# Mutating a nanobody against a halobacterial phage repressor

The target is a phage repressor protein from Halobacteria, possibly a single domain of it.

Target sequence: MRPTPGWMTMTDLVILEFLNDYNLELAPKPLYRNLNRHGHDIGYSTVRGRLPELAEKGLLVKDSDGYYQLSDLGREYLTGDIDADELEDA

Starting nanobody: QLQLVESGGGLVQAGGSLRLSCTASGSAYNMGWFRQGPGKEREFVAVILAKRGRTYYVDSVKGRFTISRDNAKNTLYLQMNSLKSEDTAVYYCAAGTPASPGRWYWGKGTRVTVSS

Here is the predicted structure of the unmutated complex.
């Protein structure tokens, strides 16, 4: 399991890895549907609730049409260039 | 607990420059700038990480904005160059703290208006 900062949920990590693995930008509902198509049993309200949190932490970028994709910070966290403790609020 | 006070906003012509400041009144760890344009949701602009001082920016401001921090003054800066009308927004300072992991503390914001 990838080390995570204390505030990050398992759902957050699944979302980040999914967007990265497929180099995607998706709105919340298509993201939810595709996560479930790929075997991640996560509810829509959970996915929709976590996306703004990840964007607020700078790990995702939301465009004017409501699509989310990884930021450069998000990609560097997933590659291991950024330690999990660098993303802690402490 | 942690209080953040932004300053430096104002009216500026497109192509101009402006520097925002944010003074923290307590222990601040990672710090960043967000902005909220008219009729829009608050969006990420830039962050500076406390441990190694790495900086990250939203693509739309790369090469134009520079985030920096003076730990001795407990102050965060955002240097904004080559300003565009789409940069018009209320800019918010944000900071994390060990007392509330996973939660940003927010300033009141400072208004930046870029006119053509």
């Amino acid at each position: 399991m990838r080390p995570t900062p204390g505030w990050m949920t398992m759902t957050d990590l699944v979302i980040l890895e999914f967007l990265n693995d497929y180099n995607l930008e998706l709105a919340p509902k298509p993201l939810y549907r595709n996560l479930n198509r790929h075997g991640h049993d996560i509810g829509y309200s959970t996915v929709r609730g976590r996306l703004p949190e990840l964007a607020e932490k700078g790990l995702l970028v939301k465009d004017s049409d409501g699509y989310y994709q990884l930021s450069d910070l998000g990609r560097e966290y997933l590659t291991g260039d950024i330690d999990a403790d660098e993303l802690e609020d402490a | 607990q942690l209080q953040l006070v932004e300053s430096g906003g104002g009216l500026v012509q497109a192509g101009g420059s402006l520097r925002l400041s944010c003074t923290a009144s307590g222990s601040a760890y990672n710090m960043g700038w967000f902005r909220q344009g008219p009729g829009k949701e608050r969006e990420f602009v830039a962050v500076i990480l406390a441990k190694r001082g790495r900086t990250y920016y939203v693509d739309s401001v790369k090469g134009r904005f520079t985030i920096s921090r003076d730990n001795a003054k407990n102050t965060l800066y955002l240097q904004m160059n080559s300003l565009k009308s789409e940069d018009t927004a209320v800019y918010y300072c944000a900071a994390g703290t060990p007392a509330s992991p996973g939660r940003w503390y927010w300033g009141k914001g400072t208004r930046v208006t870029v006119s053509s």

Every structure and binding outcome here is a computational prediction rather than a measurement.

## CDR1 and CDR2 against the acidic surface

The first variant carries Asn30Lys in CDR1 (numbered sequentially along the chain), and it underperforms the starting design in silico. Asn30 hydrogen-bonds to the backbone of target Glu86 and Glu88, whereas the lysine version cannot be placed reliably. A positive charge looks attractive beside glutamates, but lysine probably cannot reproduce a short amide's backbone bonds. The starting design stays the parent, meaning the best design so far, on which each variant is built.

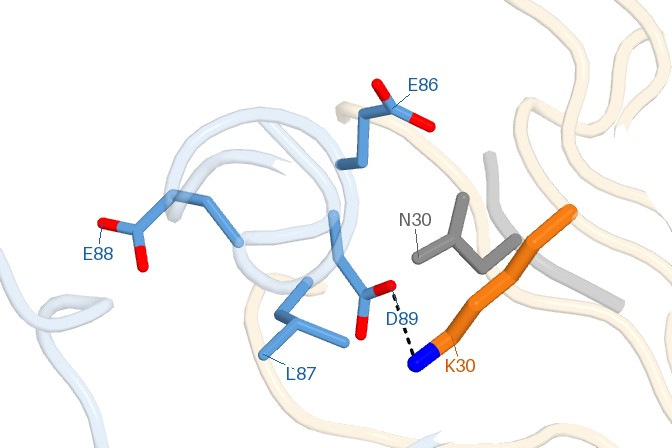
Asn30Lys near target Glu86, Leu87, Glu88 and Asp89, with the old side chain gray, the new one orange and target residues blue. These views use one predicted model apiece and draw its polar contacts as dashes; the description keeps to bonds found in a majority of the models.

Next, Arg52Leu in CDR2 is paired with Tyr56Leu just beyond that loop, and predicted binding is weaker. In the parent, Arg52 forms salt bridges with target Asp83 and Glu86, while Tyr56 lies against target Asp72, Leu73 and Glu76 and hydrogen-bonds to the last. The variant has no dependable binding mode, and either the lost charge or the lost ring could be responsible.

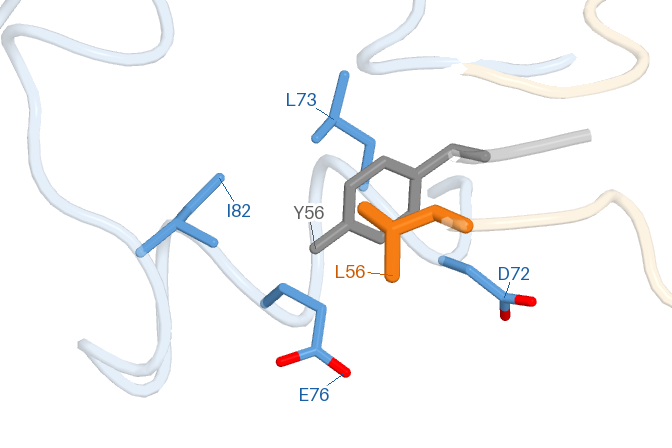
Tyr56Leu beside target Asp72, Leu73, Glu76 and Ile82.

Arg52His, made alone, is predicted to be harmful. Its placement on the target is uncertain. Histidine is shorter than arginine and mostly neutral, so it is probably a poor partner for target Asp83 and Glu86.

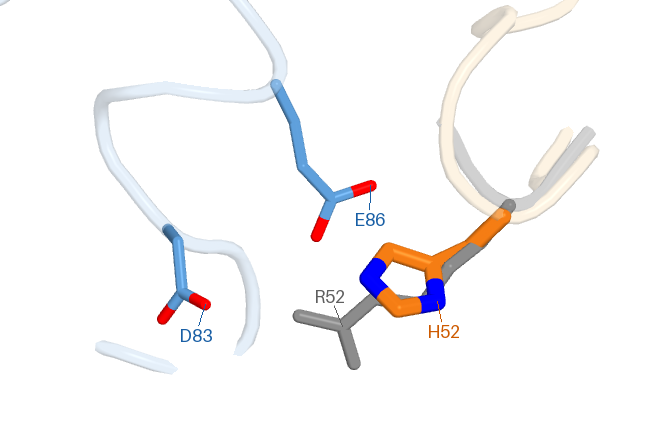
Arg52His with target Asp83 and Glu86.

## CDR3 and the basic side chains of CDR2

Trp104Asp, in CDR3, underperforms in silico. The tryptophan rests on target Glu56 and Lys57 and hydrogen-bonds to the Glu56 backbone. With aspartate, no convincing complex emerges, plausibly because a broad packing surface gives way to a negative charge next to a glutamate.

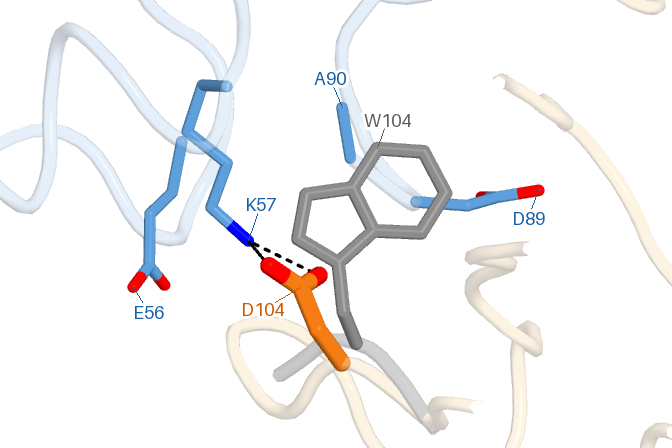
Trp104Asp among target Glu56, Lys57, Asp89 and Ala90.

With Lys51Arg in CDR2, predicted binding is weaker. Lys51 sits against target Asp85 and Glu86 and forms a salt bridge with Asp85. Arginine keeps the charge, yet the variant finds no reliable orientation, and the contacts do not explain why.

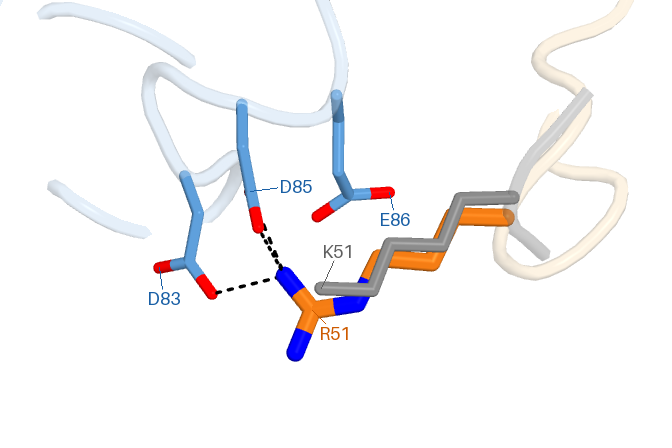
Lys51Arg with target Asp83, Asp85 and Glu86.

Further along CDR2, Arg54Tyr is predicted to be harmful. Arg54 hydrogen-bonds to the backbone of target Asp81, leans on Ile82 and pairs with Glu86. Tyrosine could offer packing but no salt bridge, which may be why this complex is poorly defined.

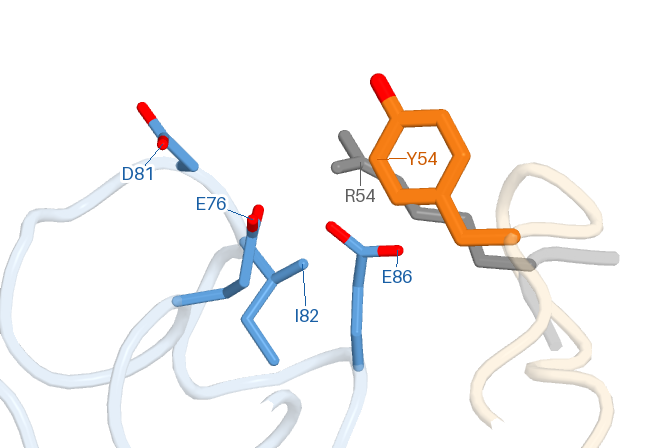
Arg54Tyr near target Glu76, Asp81, Ile82 and Glu86.

The Lys51Asn variant underperforms the parent in silico. It gives no trustworthy contacts to inspect, but a short, neutral amide would be expected to forfeit the salt bridge to target Asp85.

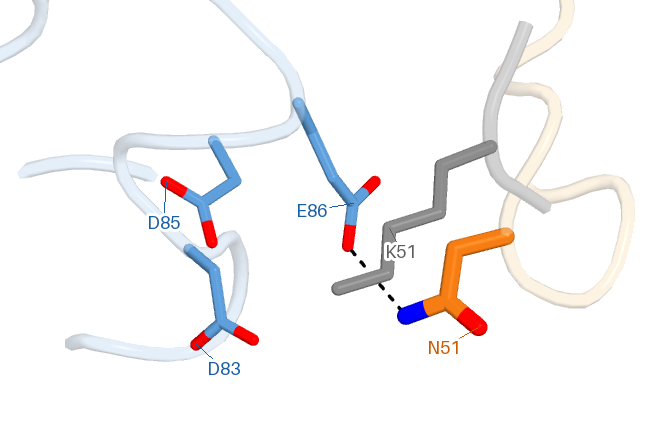
Lys51Asn beside target Asp83, Asp85 and Glu86.

## The loops around the target's C-terminal tail

Combining Pro101His and Gly102Arg in CDR3 weakens predicted binding. Pro101 only grazes target Asp89, while the backbone of Gly102 hydrogen-bonds to target Lys57 and Asp89. The variant has no settled position on the target. Proline and glycine both shape loops, so either replacement could disturb those bonds.

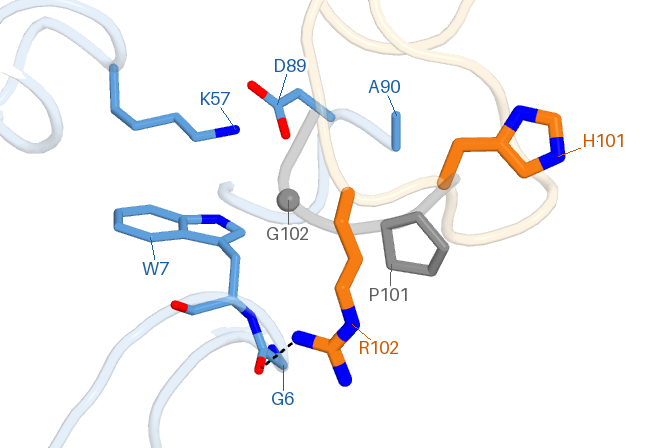
Pro101His and Gly102Arg with target Gly6, Trp7, Lys57, Asp89 and Ala90.

Gly102Arg by itself is predicted to be harmful. It is enough to make the docking uncertain even with Pro101 intact. A bulky side chain may crowd the site or disfavor the conformation that lets the glycine backbone reach the target.

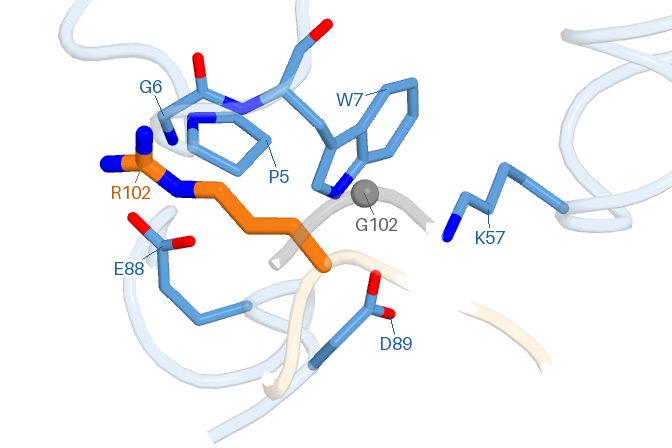
Gly102Arg, laid onto the parent's pose, with target Pro5, Gly6, Trp7, Lys57, Glu88 and Asp89.

Tyr29Trp in CDR1, together with Arg52Glu, underperforms in silico. Tyr29 lies along target Glu88, Asp89 and Ala90 in the parent, and the variant yields no credible arrangement. Reversing the charge that faces target Asp83 and Glu86 is the likelier problem, although the larger ring is not tested separately.

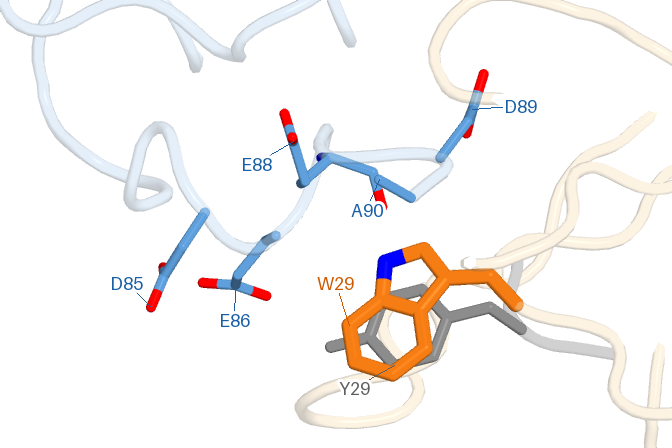
Tyr29Trp near target Asp85, Glu86, Glu88, Asp89 and Ala90.

## The helix patch and the neighboring aspartates

Tyr56Phe outperforms the starting design in silico and becomes the parent. Removing the hydroxyl costs the hydrogen bond to target Glu76, but the ring still covers Asp72, Leu73 and Glu76 and now reaches Ile82, as does binder Leu49. A fully nonpolar ring may sit more comfortably by the target's leucine and isoleucine.

The nearby binder arginines also change partners. Arg54 moves its salt bridge from target Glu86 to Glu76, and Arg52 gives up target Asp83 while gaining a hydrogen bond to the Asp81 backbone.

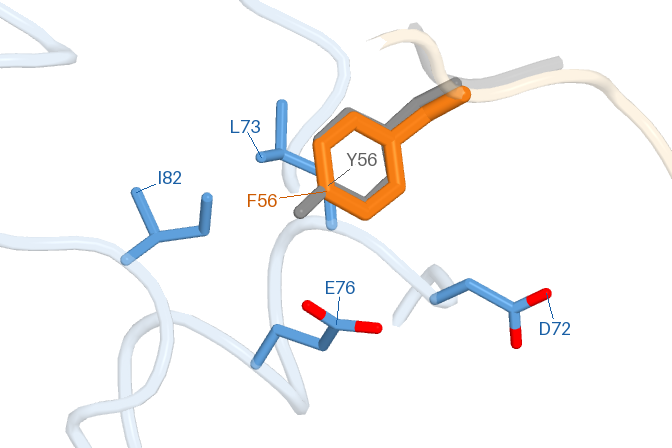
Tyr56Phe against target Asp72, Leu73, Glu76 and Ile82.

Lys51Arg is now made on the Phe56 parent, and predicted binding is much weaker. Where lysine pairs with target Asp85 and touches Glu86, arginine again leaves the complex unresolved. Conserving charge does not guarantee a neutral substitution.

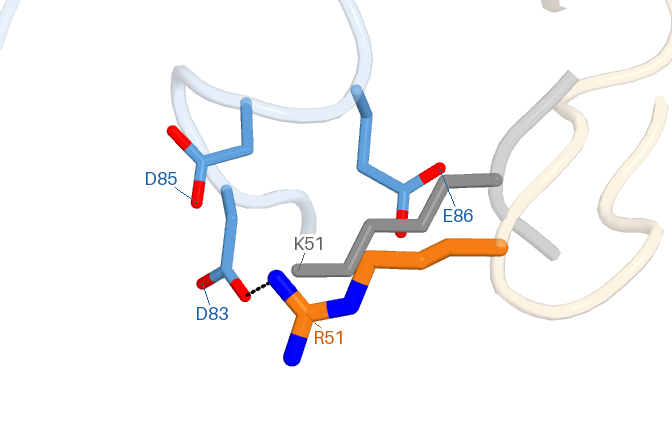
Lys51Arg on the Phe56 parent, with target Asp83, Asp85 and Glu86.

Tyr29Lys and Lys51Arg together outperform the parent by a wide margin in silico, and both are carried forward. Lys29 contacts only target Asp89, where tyrosine spans Glu88 to Ala90. Arg51 bridges to both Asp83 and Asp85 of the target and still rests on Glu86. In CDR3, the Gly102 backbone releases target Asp89 and bonds to Lys57 and the Glu88 backbone, while Trp104 takes over from Pro98 against target Ala90.

Since Lys51Arg alone is predicted to be very harmful on the same parent, the comparison points to Tyr29Lys. A flexible, positive side chain may suit the acidic tail and let it settle differently against CDR3. That is an inference, as Lys29 itself shows no salt bridge.

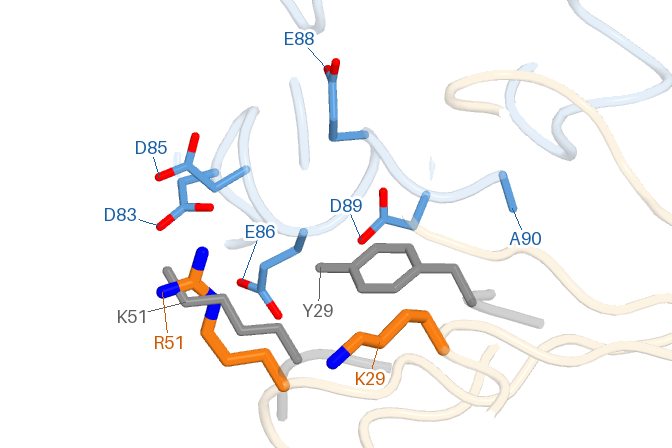
Tyr29Lys and Lys51Arg with target Asp83, Asp85, Glu86, Glu88, Asp89 and Ala90.

The reversion Arg51Lys is predicted to be helpful, giving a new parent that retains Lys29 and Phe56. Lysine keeps the salt bridges to target Asp83 and Asp85 and the contact with Glu86, and binder Pro98 gains contact with target Asp89. Such similar contacts say little about why lysine is preferred, but the previous gain evidently does not require arginine. This is why mutations that arrive together are worth separating.

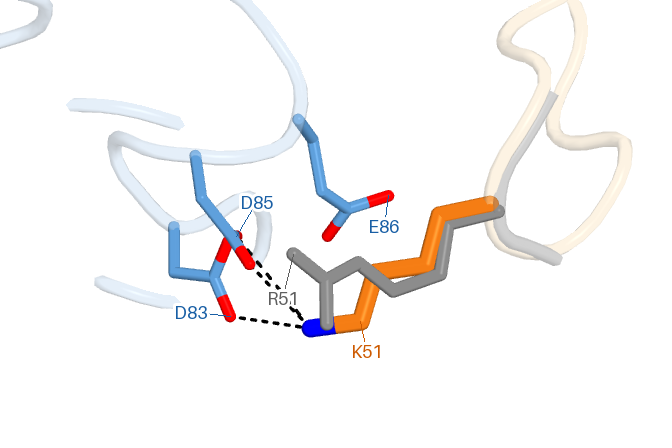
Arg51Lys beside target Asp83, Asp85 and Glu86.

With Lys51Asn plus Phe56Trp, predicted binding is far weaker. No reliable complex forms in the model. Asparagine cannot make the salt bridges to target Asp83 and Asp85, and tryptophan may be too large for the patch around target Leu73 and Ile82. Lys51Asn already underperforms alone on the starting design, so the tryptophan's share is unknown.

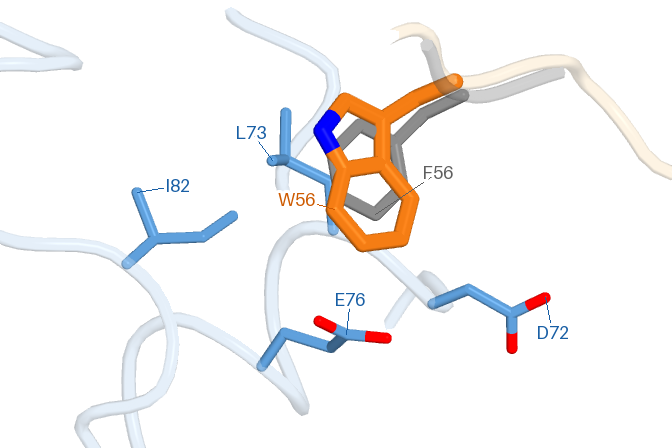
Phe56Trp with target Asp72, Leu73, Glu76 and Ile82.

## CDR2 and the rim of CDR3

Lys51Tyr, combined with Thr97Asn in CDR3, underperforms badly in silico. The variant's binding geometry is left in doubt. Thr97 has only marginal contact with target Asp89 in this parent, so losing the Lys51 salt bridges seems the likelier cause, though neither mutation is isolated.

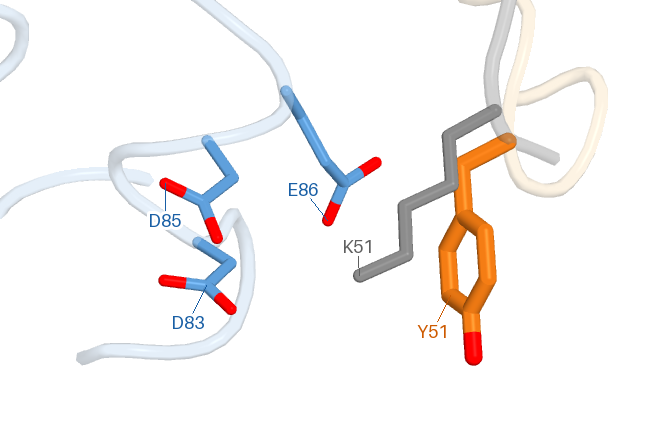
Lys51Tyr near target Asp83, Asp85 and Glu86.

Pro101Leu is predicted to be harmless, about level with the parent, which is kept. Proline skims target Glu88 and Asp89, whereas leucine just brushes target Trp7. Binder Asn30 loses its contact with target Ala90, and binder Gly102 its backbone bond to target Glu88, at no evident net cost. The side chain at 101 appears to be peripheral.

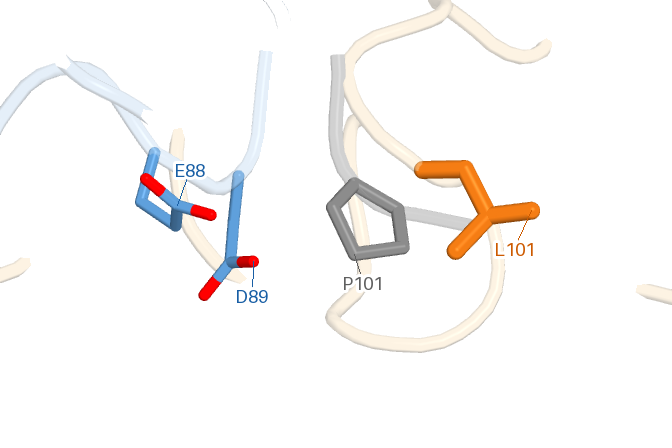
Pro101Leu with target Glu88 and Asp89.

## The whole interface

The best design overall carries Tyr29Lys and Tyr56Phe. Its predicted binding is much stronger than that of the starting nanobody, and its interface is modelled with confidence.

Final nanobody: QLQLVESGGGLVQAGGSLRLSCTASGSAKNMGWFRQGPGKEREFVAVILAKRGRTFYVDSVKGRFTISRDNAKNTLYLQMNSLKSEDTAVYYCAAGTPASPGRWYWGKGTRVTVSS

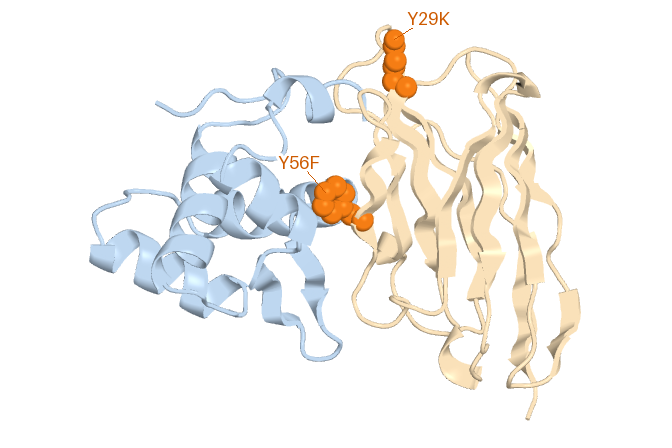
The final complex, with the target pale blue, the binder pale orange and the side chains that differ from the start as orange spheres.

The predictions favor well-placed positive side chains facing the target's acidic C-terminal region. That means lysine at binder position 29 beside target Asp89, lysine at 51 for target Asp83 and Asp85, and arginines at 52 and 54 for target Glu86 and Glu76, respectively. They also favor aromatic packing, with phenylalanine at 56 against target Leu73 and Ile82, and tryptophan at 104 against target Glu56 and Ala90. Binder Phe34, Phe44 and Trp106 add packing, and binder Glu41 and Lys62 add salt bridges, but no variant tests them.

Positive charge is not favored everywhere. Binder Asn30 and Gly102 make hydrogen bonds involving the backbone, and the long, basic replacements tried there weaken predicted binding. The predictions also argue against removing the CDR2 charges, swapping Lys51 for arginine, or placing acidic side chains opposite the target's carboxylates.